The target is a DUF190 domain-containing protein, or possibly one domain of it.

Target sequence: MKVETQGVLLRMFIGESDQYRGMPLYHAIVLKIRELGMSGATVLRGVEGFGAHSRIHTANILRLSQDLPIVIEVIDTEERIRRLVEYLDRMVPEGLLMTVEGVRIIRYARTPGEGKGTPGQEKG

Starting nanobody, numbered sequentially along the chain: DVQLVESGGGLVQAGGSLRVSCAASGRTSSIQAMGWFRQAPGKEREFVAAIQWILGITYYADSVKGRFTISRDSAKNTVYLQMNSLKPEDTAVYYCAAGEFLYLKRKGIERFYDYWGQGTQVTVSS

In silico complex, binder last:
């Protein structure tokens, strides 16, 4: 069964070496997302990059070292994403680069008795 | 790219109200934030207010909180700044700005706005 809903994709761009209270900022953000009971988060590490305005690959700092950009993606309801962004504004007073997009969320749910749990009824 | 056109500036007495607007045209689908900056004679340009385009979250400089309200009309790609309880120190050229990223911190924030209007004069007399 296919369930479609409207949601919001939030992307956050930070530096790998950014810190929050003695831990990596990207980890602190993931922990907060979990604490808020949101749908989940994915952390992506860039292997190389630069921005059109020289800011995107450093979040706030340009370095020649190993400080690569980190992108955190979260998909959830507009209300939960709004709440997260409001918290992030307080959590990261020096600034956080973000983009927001509307997305259609598609989930597939199994009908009871369907799938690989039933011998001789497996579907491809 | 994106073109921004401000309107609604003018002369108003202290304590009065004025509304400025900014219409965006061109490749507007990439806009993540729109906002207002101002520059008084002999001073640096300063942030006034911004709105995140999708979520509608608003941000204000401390000097205007409670007096100014930013809003948007998504269908018209237009942002408004309602300025109430105006003071002579609010006199400035008000610039509309738009950015492809949301980055709403105090100092240096103008570096994250890619598109700028020509400005509209707001004058508040004593």
């Amino acid at each position: 069964m296919k369930v479609e809903t409207q949601g919001v994709l939030l992307r956050m761009f930070i530096g790998e070496s950014d810190q929050y209270r003695g831990m990596p900022l990207y980890h602190a953000i993931v922990l907060k997302i979990r604490e808020l009971g949101m749908s989940g988060a994915t952390v992506l590490r860039g292997v190389e990059g630069f921005g059109a305005h020289s800011r995107i690959h450093t979040a706030n700092i340009l370095r020649l070292s190993q400080d690569l950009p980190i992108v955190i993606e979260v998909i959830d309801t507009e209300e939960r994403i709004r709440r997260l962004v409001e918290y992030l504004d307080r959590m990261v007073p020096e600034g956080l680069l973000m983009t927001v997009e509307g997305v259609r969320i598609i989930r597939y749910a199994r009908t009871p008795g369907e799938g690989k749990g039933t011998p001789g009824q497996e579907k491809g | 790219d994106v073109q921004l056109v401000e309107s609604g500036g003018g002369l108003v007495q202290a304590g009065g109200s004025l509304r400025v607007s900014c219409a965006a045209s061109g490749r507007t689908s990439s806009i993540q934030a729109m906002g207002w900056f101002r520059q008084a004679p002999g001073k640096e340009r300063e942030f006034v207010a911004a709105i995140q385009w999708i979520l509608g979250i608003t941000y204000y400089a401390d000097s205007v909180k409670g007096r100014f309200t930013i809003s948007r009309d998504s269908a018209k790609n237009t942002v408004y700044l309602q300025m109430n309880s105006l003071k002579p120190e609010d006199t400035a050229v008000y610039y509309c700005a738009a950015g492809e990223f949301l980055y709403l911190k105090r100092k240096g924030i103008e570096r994250f706005y890619d598109y700028w209007g020509q400005g509209t004069q707001v004058t508040v007399s004593s």

Every structure and binding outcome described here was predicted by computation, not measured.

Round 1 applied Ile54→Trp + Ile57→Leu + Tyr103→Leu to the starting nanobody, the first parent. In CDR2, Ile54 lay against the target's Val100 and Ile57 against its Arg82 and Val85. Tyr103, in CDR3, covered target residues Gly95, Leu96 and Leu97 and hydrogen-bonded to Asn60. The variant was a poorer predicted binder, so the parent stayed. Trp54 added the target's Gly102 and Leu57 traded Arg82 for Glu86, while Leu103 lost Gly95 and Asn60. Giving up tyrosine's ring and hydroxyl may have been the cost, though any of the three could be responsible.

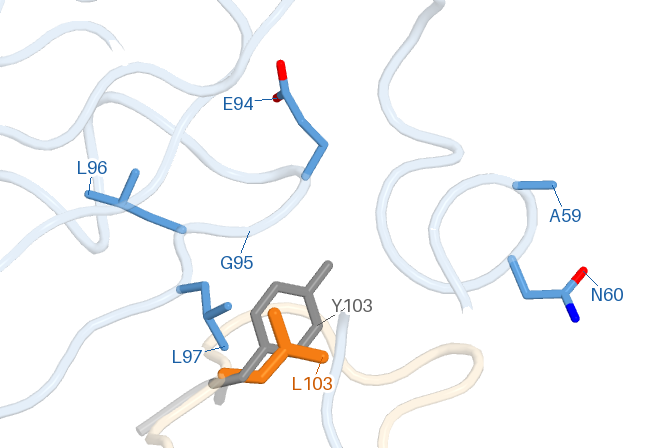
Tyr103→Leu near target Asn60, Gly95, Leu96 and Leu97, with the old side chain gray, the new one orange and the target's residues blue. Only one of the repeated predictions is pictured each time, with dashes for its possible hydrogen bonds; a bond that most other predictions lack is treated as absent in the text.

Round 2 tried Gln32→Ser + Phe101→Pro. Gln32, in CDR1, touched the target's Thr99 and Val100 and hydrogen-bonded to the Val100 backbone, while Phe101, in CDR3, met its Phe13, Ile56, Leu97 and Thr99. The modelled interface deteriorated. Neither new residue held a steady contact, the nanobody shifted, and its Leu102 lost a backbone hydrogen bond with the target's Met98. Serine was probably too short, and proline may have distorted the neighboring backbone.

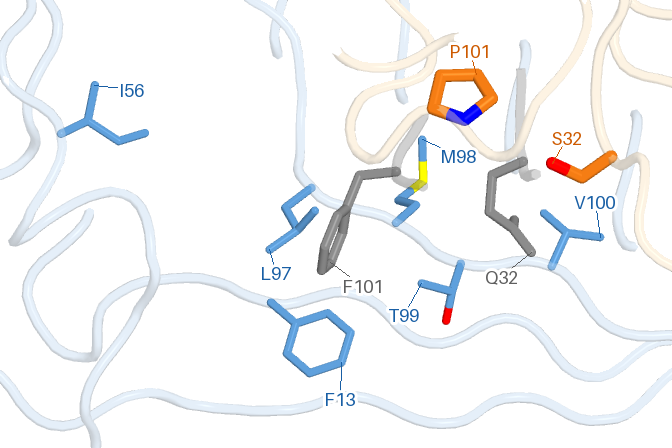
Phe101→Pro and Gln32→Ser near target Phe13, Leu97, Thr99 and Val100.

In round 3 came Ile54→Ser + Leu102→Ile + Phe112→Asp. All three original side chains rested on one target strand: Ile54 on Val100, Leu102 on Met98, with which it also paired backbones, and Phe112 on Leu97. The combination was expected to hurt badly. No reliable binding arrangement emerged, perhaps because polar serine and charged aspartate made poor partners for this greasy surface.

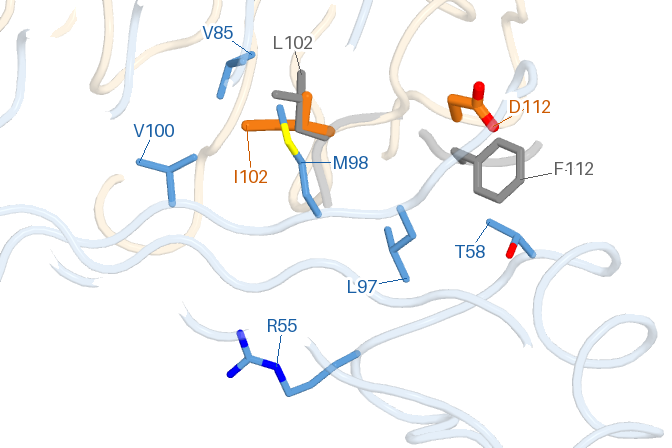
Leu102→Ile and Phe112→Asp near target Leu97 and Met98.

Round 4 combined Leu55→Phe + Tyr59→Trp + Tyr103→Ser. Leu55, in CDR2, nestled among the target's Ile81, Val85 and Val100, its backbone hydrogen-bonded to Arg82. Tyr59 touched and hydrogen-bonded to the target's Asp89, and Tyr103 covered its Gly95 to Leu97. This was a far poorer predicted binder, with no trustworthy placement on the target. Crowding in CDR2 and the loss of a ring in CDR3 were both plausible causes.

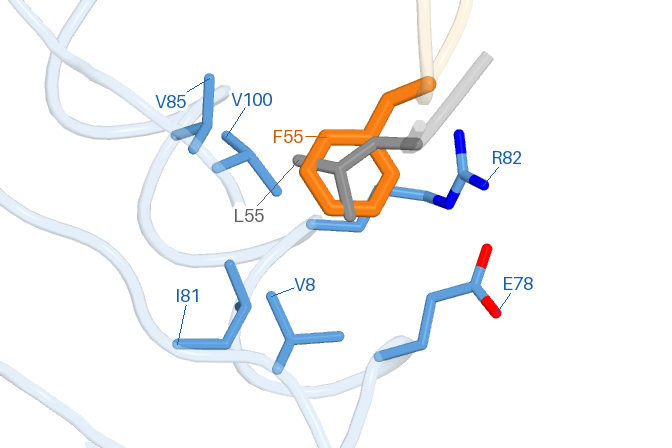
Leu55→Phe near target Ile81, Arg82, Val85 and Val100.

Round 5 made Leu55→Met + Tyr103→Leu + Arg111→Gln, changing the same leucine and CDR3 tyrosine, plus an arginine that only grazed the target's Arg55. Together they were predicted to be harmful. Met55 reached the target's Glu78 and Arg82 but left Val85, Leu103 kept the packing without the Asn60 bond, and Gln111 made no lasting contact. Flexible methionine seemed to be accommodated, though perhaps less snugly than leucine.

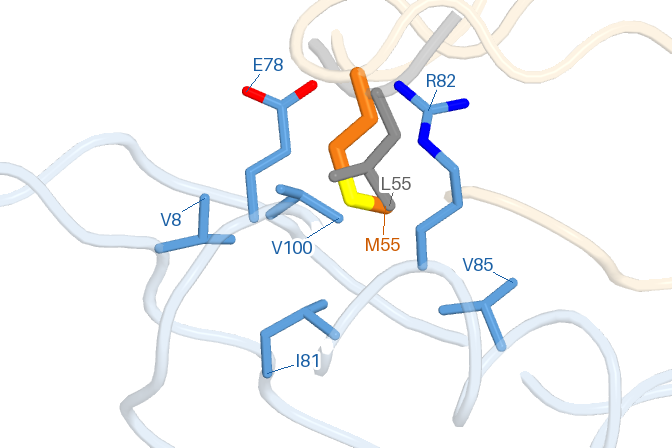
Leu55→Met near target Glu78, Ile81, Arg82, Val85 and Val100.

Round 6 tested Leu55→Tyr alone, at the spot where the target's helical Ile81 and Val85 met Val100 on the strand. The modelled interface deteriorated sharply, leaving no credible complex. A rigid ring with a polar tip was probably too much for this small hydrophobic hollow.

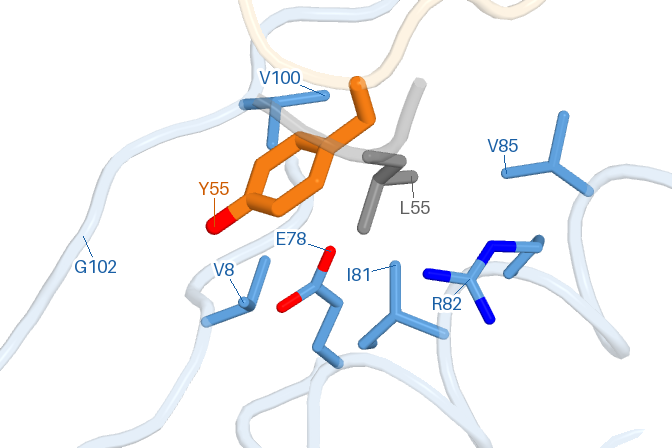
Leu55→Tyr near target Ile81, Val85 and Val100.

Round 7 paired Leu55→Ile + Tyr103→Glu, replacing the leucine in that hollow and the tyrosine over the target's Gly95 to Leu97. The pair was predicted to be very harmful, and the nanobody could not be placed with confidence. Isoleucine branches closer to the backbone than leucine and may have fitted badly, while glutamate brought a charge to a largely nonpolar patch.

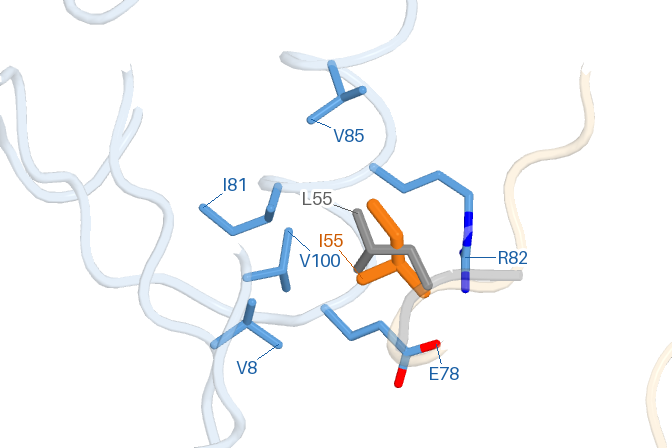
Leu55→Ile near target Ile81, Arg82, Val85 and Val100.

Round 8 shortened one side chain with Gln32→Asn. The glutamine had touched the target's Thr99 and Val100 and bonded to the Val100 backbone. The result was a better predicted binder and became the parent. Asn32 kept all those interactions; elsewhere, Leu55 gained packing against the target's Arg82 and Phe101 lost its contact with Ile56. A shorter amide may make the same hydrogen bond while giving up less freedom of movement.

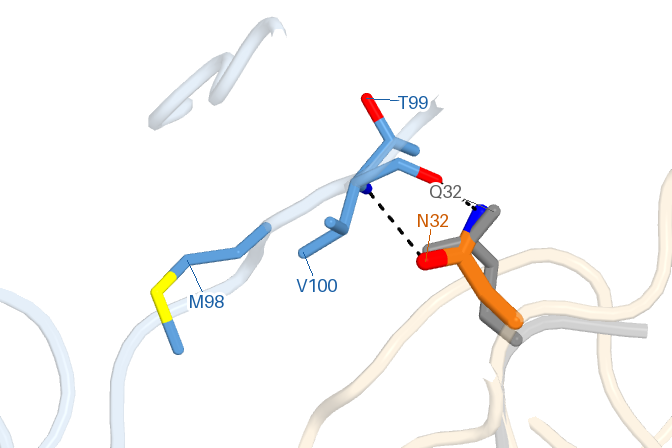
Gln32→Asn near target Met98, Thr99 and Val100.

Round 9 reworked CDR3 with Phe101→Ala + Tyr103→His + Arg106→Lys. Phe101 lay against the target's Phe13, Leu97 and Thr99, Tyr103 against its Gly95 to Leu97, and Arg106 had no stable partner. The modelled interface improved, and all three were carried forward. Ala101 and His103 each touched only the target's Leu97, and Lys106 brushed Glu94. The nanobody's unchanged Leu104, however, now packed against the target's Leu88 and Leu96 and formed a backbone hydrogen bond with Leu96. Less bulk may have let the loop settle along the strand, though no single replacement could be credited.

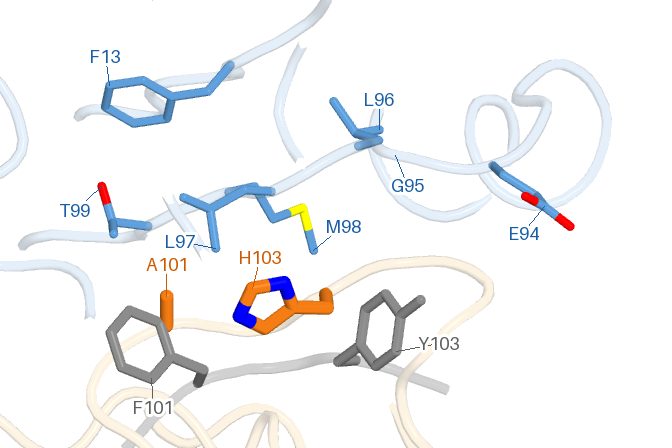
Tyr103→His and Phe101→Ala near target Phe13, Leu96, Leu97 and Thr99.

Round 10 introduced Tyr59→Pro + Lys106→Thr + Phe112→Leu. In this parent, Tyr59 only skimmed the target's Val85, Asp89 and Met98, Lys106 brushed its Glu94, and Phe112 had no steady contact. The set was expected to hurt severely, and no dependable complex was found. Such faint contacts did not explain the loss; proline may have disrupted the nanobody's own strand after the CDR2 turn.

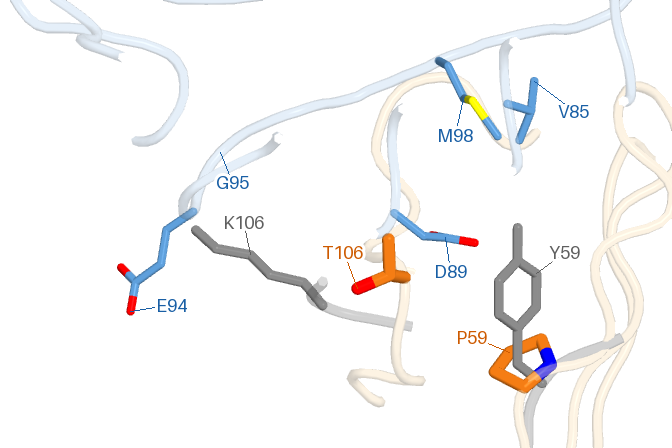
Lys106→Thr and Tyr59→Pro, laid onto the parent's pose, near target Val85, Asp89, Glu94 and Met98.

Round 11 isolated Leu102→Ile, at the residue that packed against the target's Met98 and paired with its backbone. The variant was a poorer predicted binder. Ile102 retained both interactions, so the contacts offered no explanation, although its earlier branch point may have made a less comfortable fit.

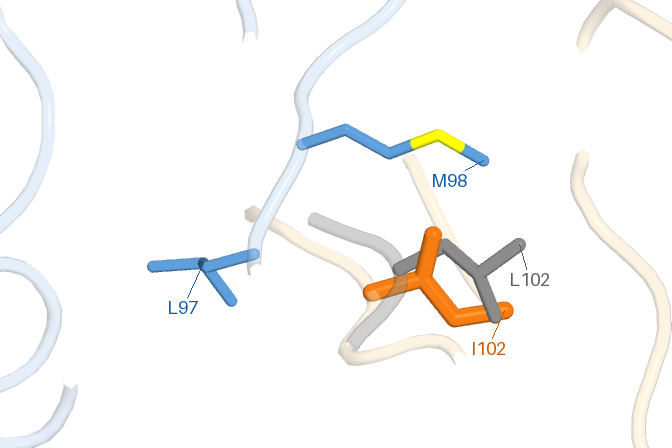
Leu102→Ile near target Leu97 and Met98.

Round 12 made the single replacement Leu55→Gly, where the leucine now touched the target's Ile81, Arg82, Val85 and Val100. It was predicted to be highly harmful, with no convincing bound structure. Glycine presumably left the hollow empty and loosened the loop. Taken with the tyrosine result, this suggested a site that needed filling but had limited room.

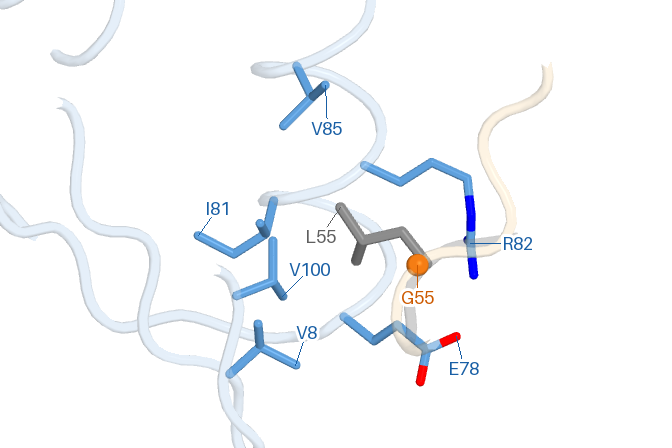
Leu55→Gly, laid onto the parent's pose, near target Ile81, Arg82, Val85 and Val100.

Round 13 added a hydroxyl with Ala101→Ser, where alanine's methyl group sat on the target's Leu97. The change was expected to hurt. Ser101 made only glancing contact with the target's Leu97, Met98 and Thr99, probably shedding water without gaining a hydrogen bond in return.

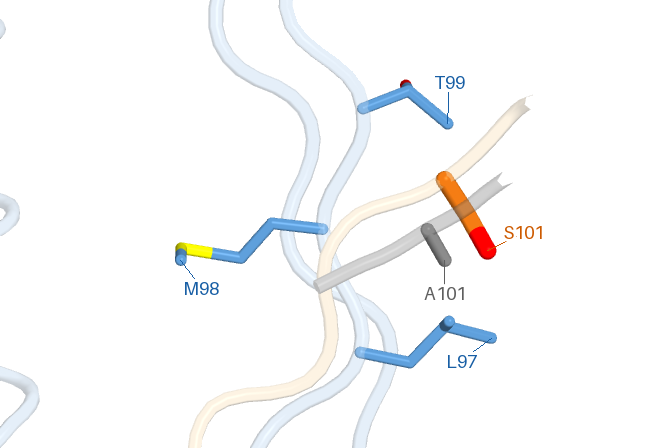
Ala101→Ser near target Leu97, Met98 and Thr99.

Round 14 tried His103→Tyr + Lys105→Gly. His103 touched the target's Leu97, while Lys105 lay along its Asp89, Val92 and Pro93 and hydrogen-bonded to the Asp89 backbone. The pair was predicted to be helpful and gave the next parent. Tyr103 again spanned the target's Gly95 to Leu97, and Gly105 just grazed Gly95. Lysine's contacts disappeared, as did the packing of the nanobody's Leu104 on Leu88 and Leu96 and of its Leu55 on Arg82. The broader ring, a more pliable loop, or both may have outweighed those losses.

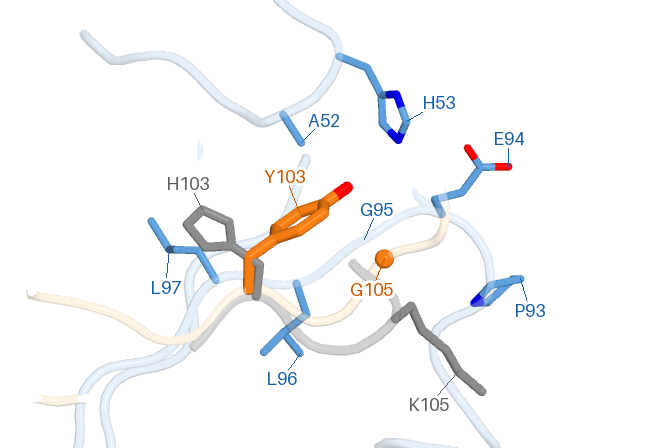
His103→Tyr and Lys105→Gly near target Pro93, Gly95, Leu96 and Leu97.

In round 15, Leu102→Ile + Tyr103→Arg replaced the neighbors that held the target's strand from Gly95 to Met98. The modelled interface deteriorated greatly. The nanobody moved, Ile102 slid to the target's Thr99 and lost the Met98 backbone bond, and Arg103 hardly reached Leu97. Since Ile102 alone had preserved that bond in an earlier parent, the charged arginine probably contributed to the slip.

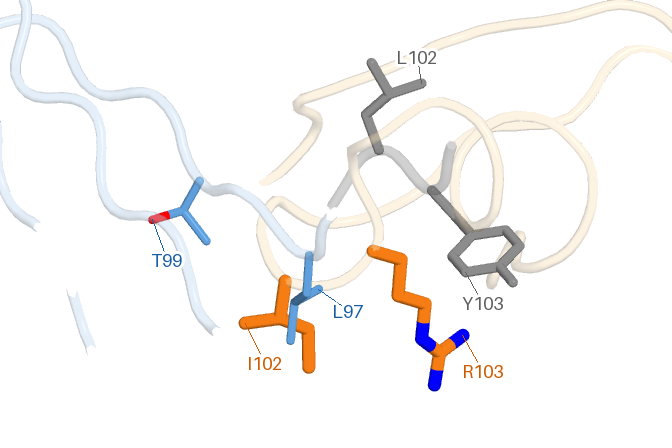
Tyr103→Arg and Leu102→Ile, with the old binder laid onto the new pose, near target Leu97 and Thr99.

Round 16 brought Ile54→Gln + Tyr103→Leu + Phe112→Leu. Ile54 rested on the target's Val100, Tyr103 on its Gly95 to Leu97, and Phe112 once more on Leu97. A far poorer predicted binder resulted, without a well-defined position on the target. Removing two rings around Leu97 while putting a polar group beside Val100 may have weakened both ends of the strand contact.

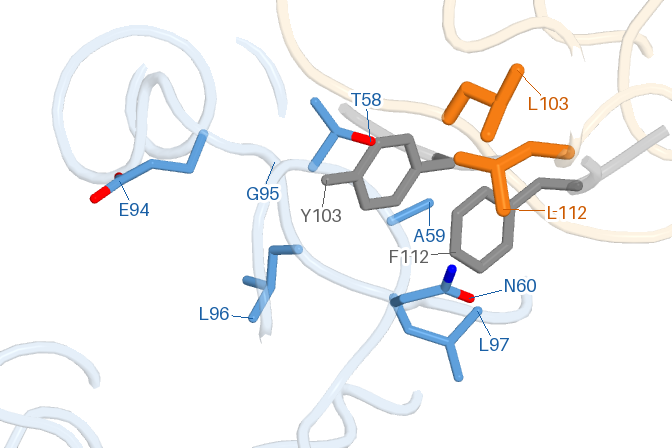
Tyr103→Leu and Phe112→Leu near target Gly95, Leu96 and Leu97.

Round 17 tested Asn32→Gln + Gln52→Leu + Phe112→Met. Asn32 touched the target's Thr99 and bonded to its Val100 backbone, Gln52 in CDR2 leaned on Val100, and Phe112 on Leu97. The trio was expected to hurt, and the parent was retained. Gln32 preserved asparagine's contacts, but the nanobody shifted, leaving Leu52 and Met112 only faintly touching the target's Val85 and Thr58, respectively. New backbone bonds from the nanobody's Leu104 and Gly105 to the target's Gly95 and Asp89 apparently did not make up for lost packing on Val100 and Leu97.

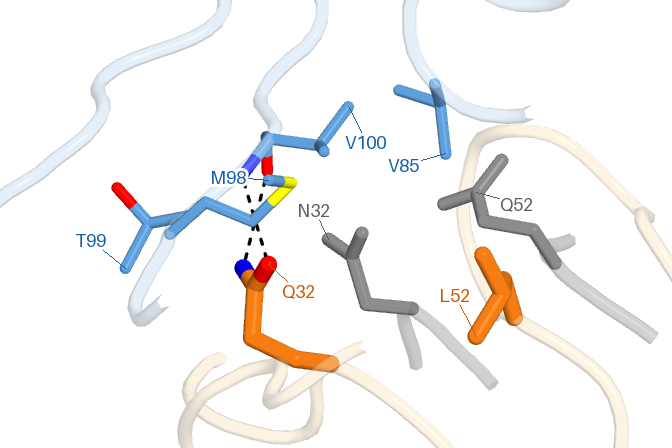
Asn32→Gln and Gln52→Leu near target Val85, Thr99 and Val100.

The best design overall came from round 14. It carried Gln32→Asn + Phe101→Ala + Lys105→Gly + Arg106→Lys and was a far better predicted binder than the start, with a confidently modelled interface.

Final nanobody: DVQLVESGGGLVQAGGSLRVSCAASGRTSSINAMGWFRQAPGKEREFVAAIQWILGITYYADSVKGRFTISRDSAKNTVYLQMNSLKPEDTAVYYCAAGEALYLGKKGIERFYDYWGQGTQVTVSS

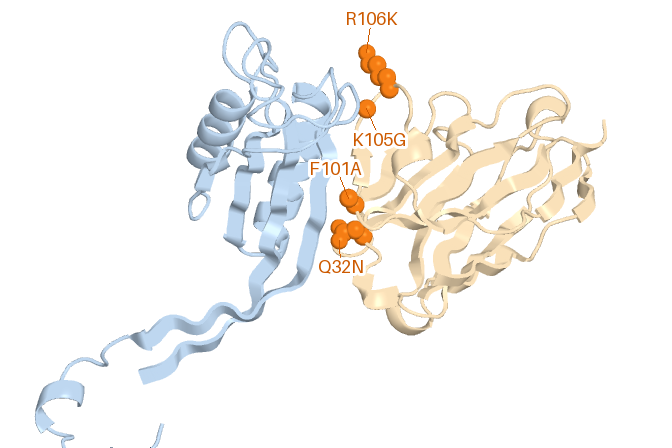
The whole final complex, with the target pale blue, the nanobody pale orange and the side chains that differ from the start as orange spheres.

The predictions favor a binder that follows the target's Leu96 to Val100 strand and also covers the neighboring helix. Backbone hydrogen bonds from the nanobody's Leu102 and Leu104 to the target's Met98 and Leu96 secure CDR3, and a short amide at position 32 bonds to the target's Val100 backbone. In CDR2, leucine at 55 fills the hollow formed by the target's Ile81, Val85 and Val100. Around it, the nanobody's Gln52 and Ile54 cover Val100, Ile57 lies on the helix and Tyr59 meets Asp89.

In CDR3, the models prefer a small nonpolar residue at 101, leucine at 102, and aromatic rings at 103 and 112 over the target's Leu97. The case for those rings, and for Gly105 and Lys106, rests on combined replacements and is less certain. The clearest things to avoid are tyrosine or glycine at 55, serine at 101 and isoleucine at 102, each predicted to be harmful alone. Charge at 103 or 112, polar residues at 54 and proline at 59 or 101 appeared only in combinations, but all of those were poorer predicted binders.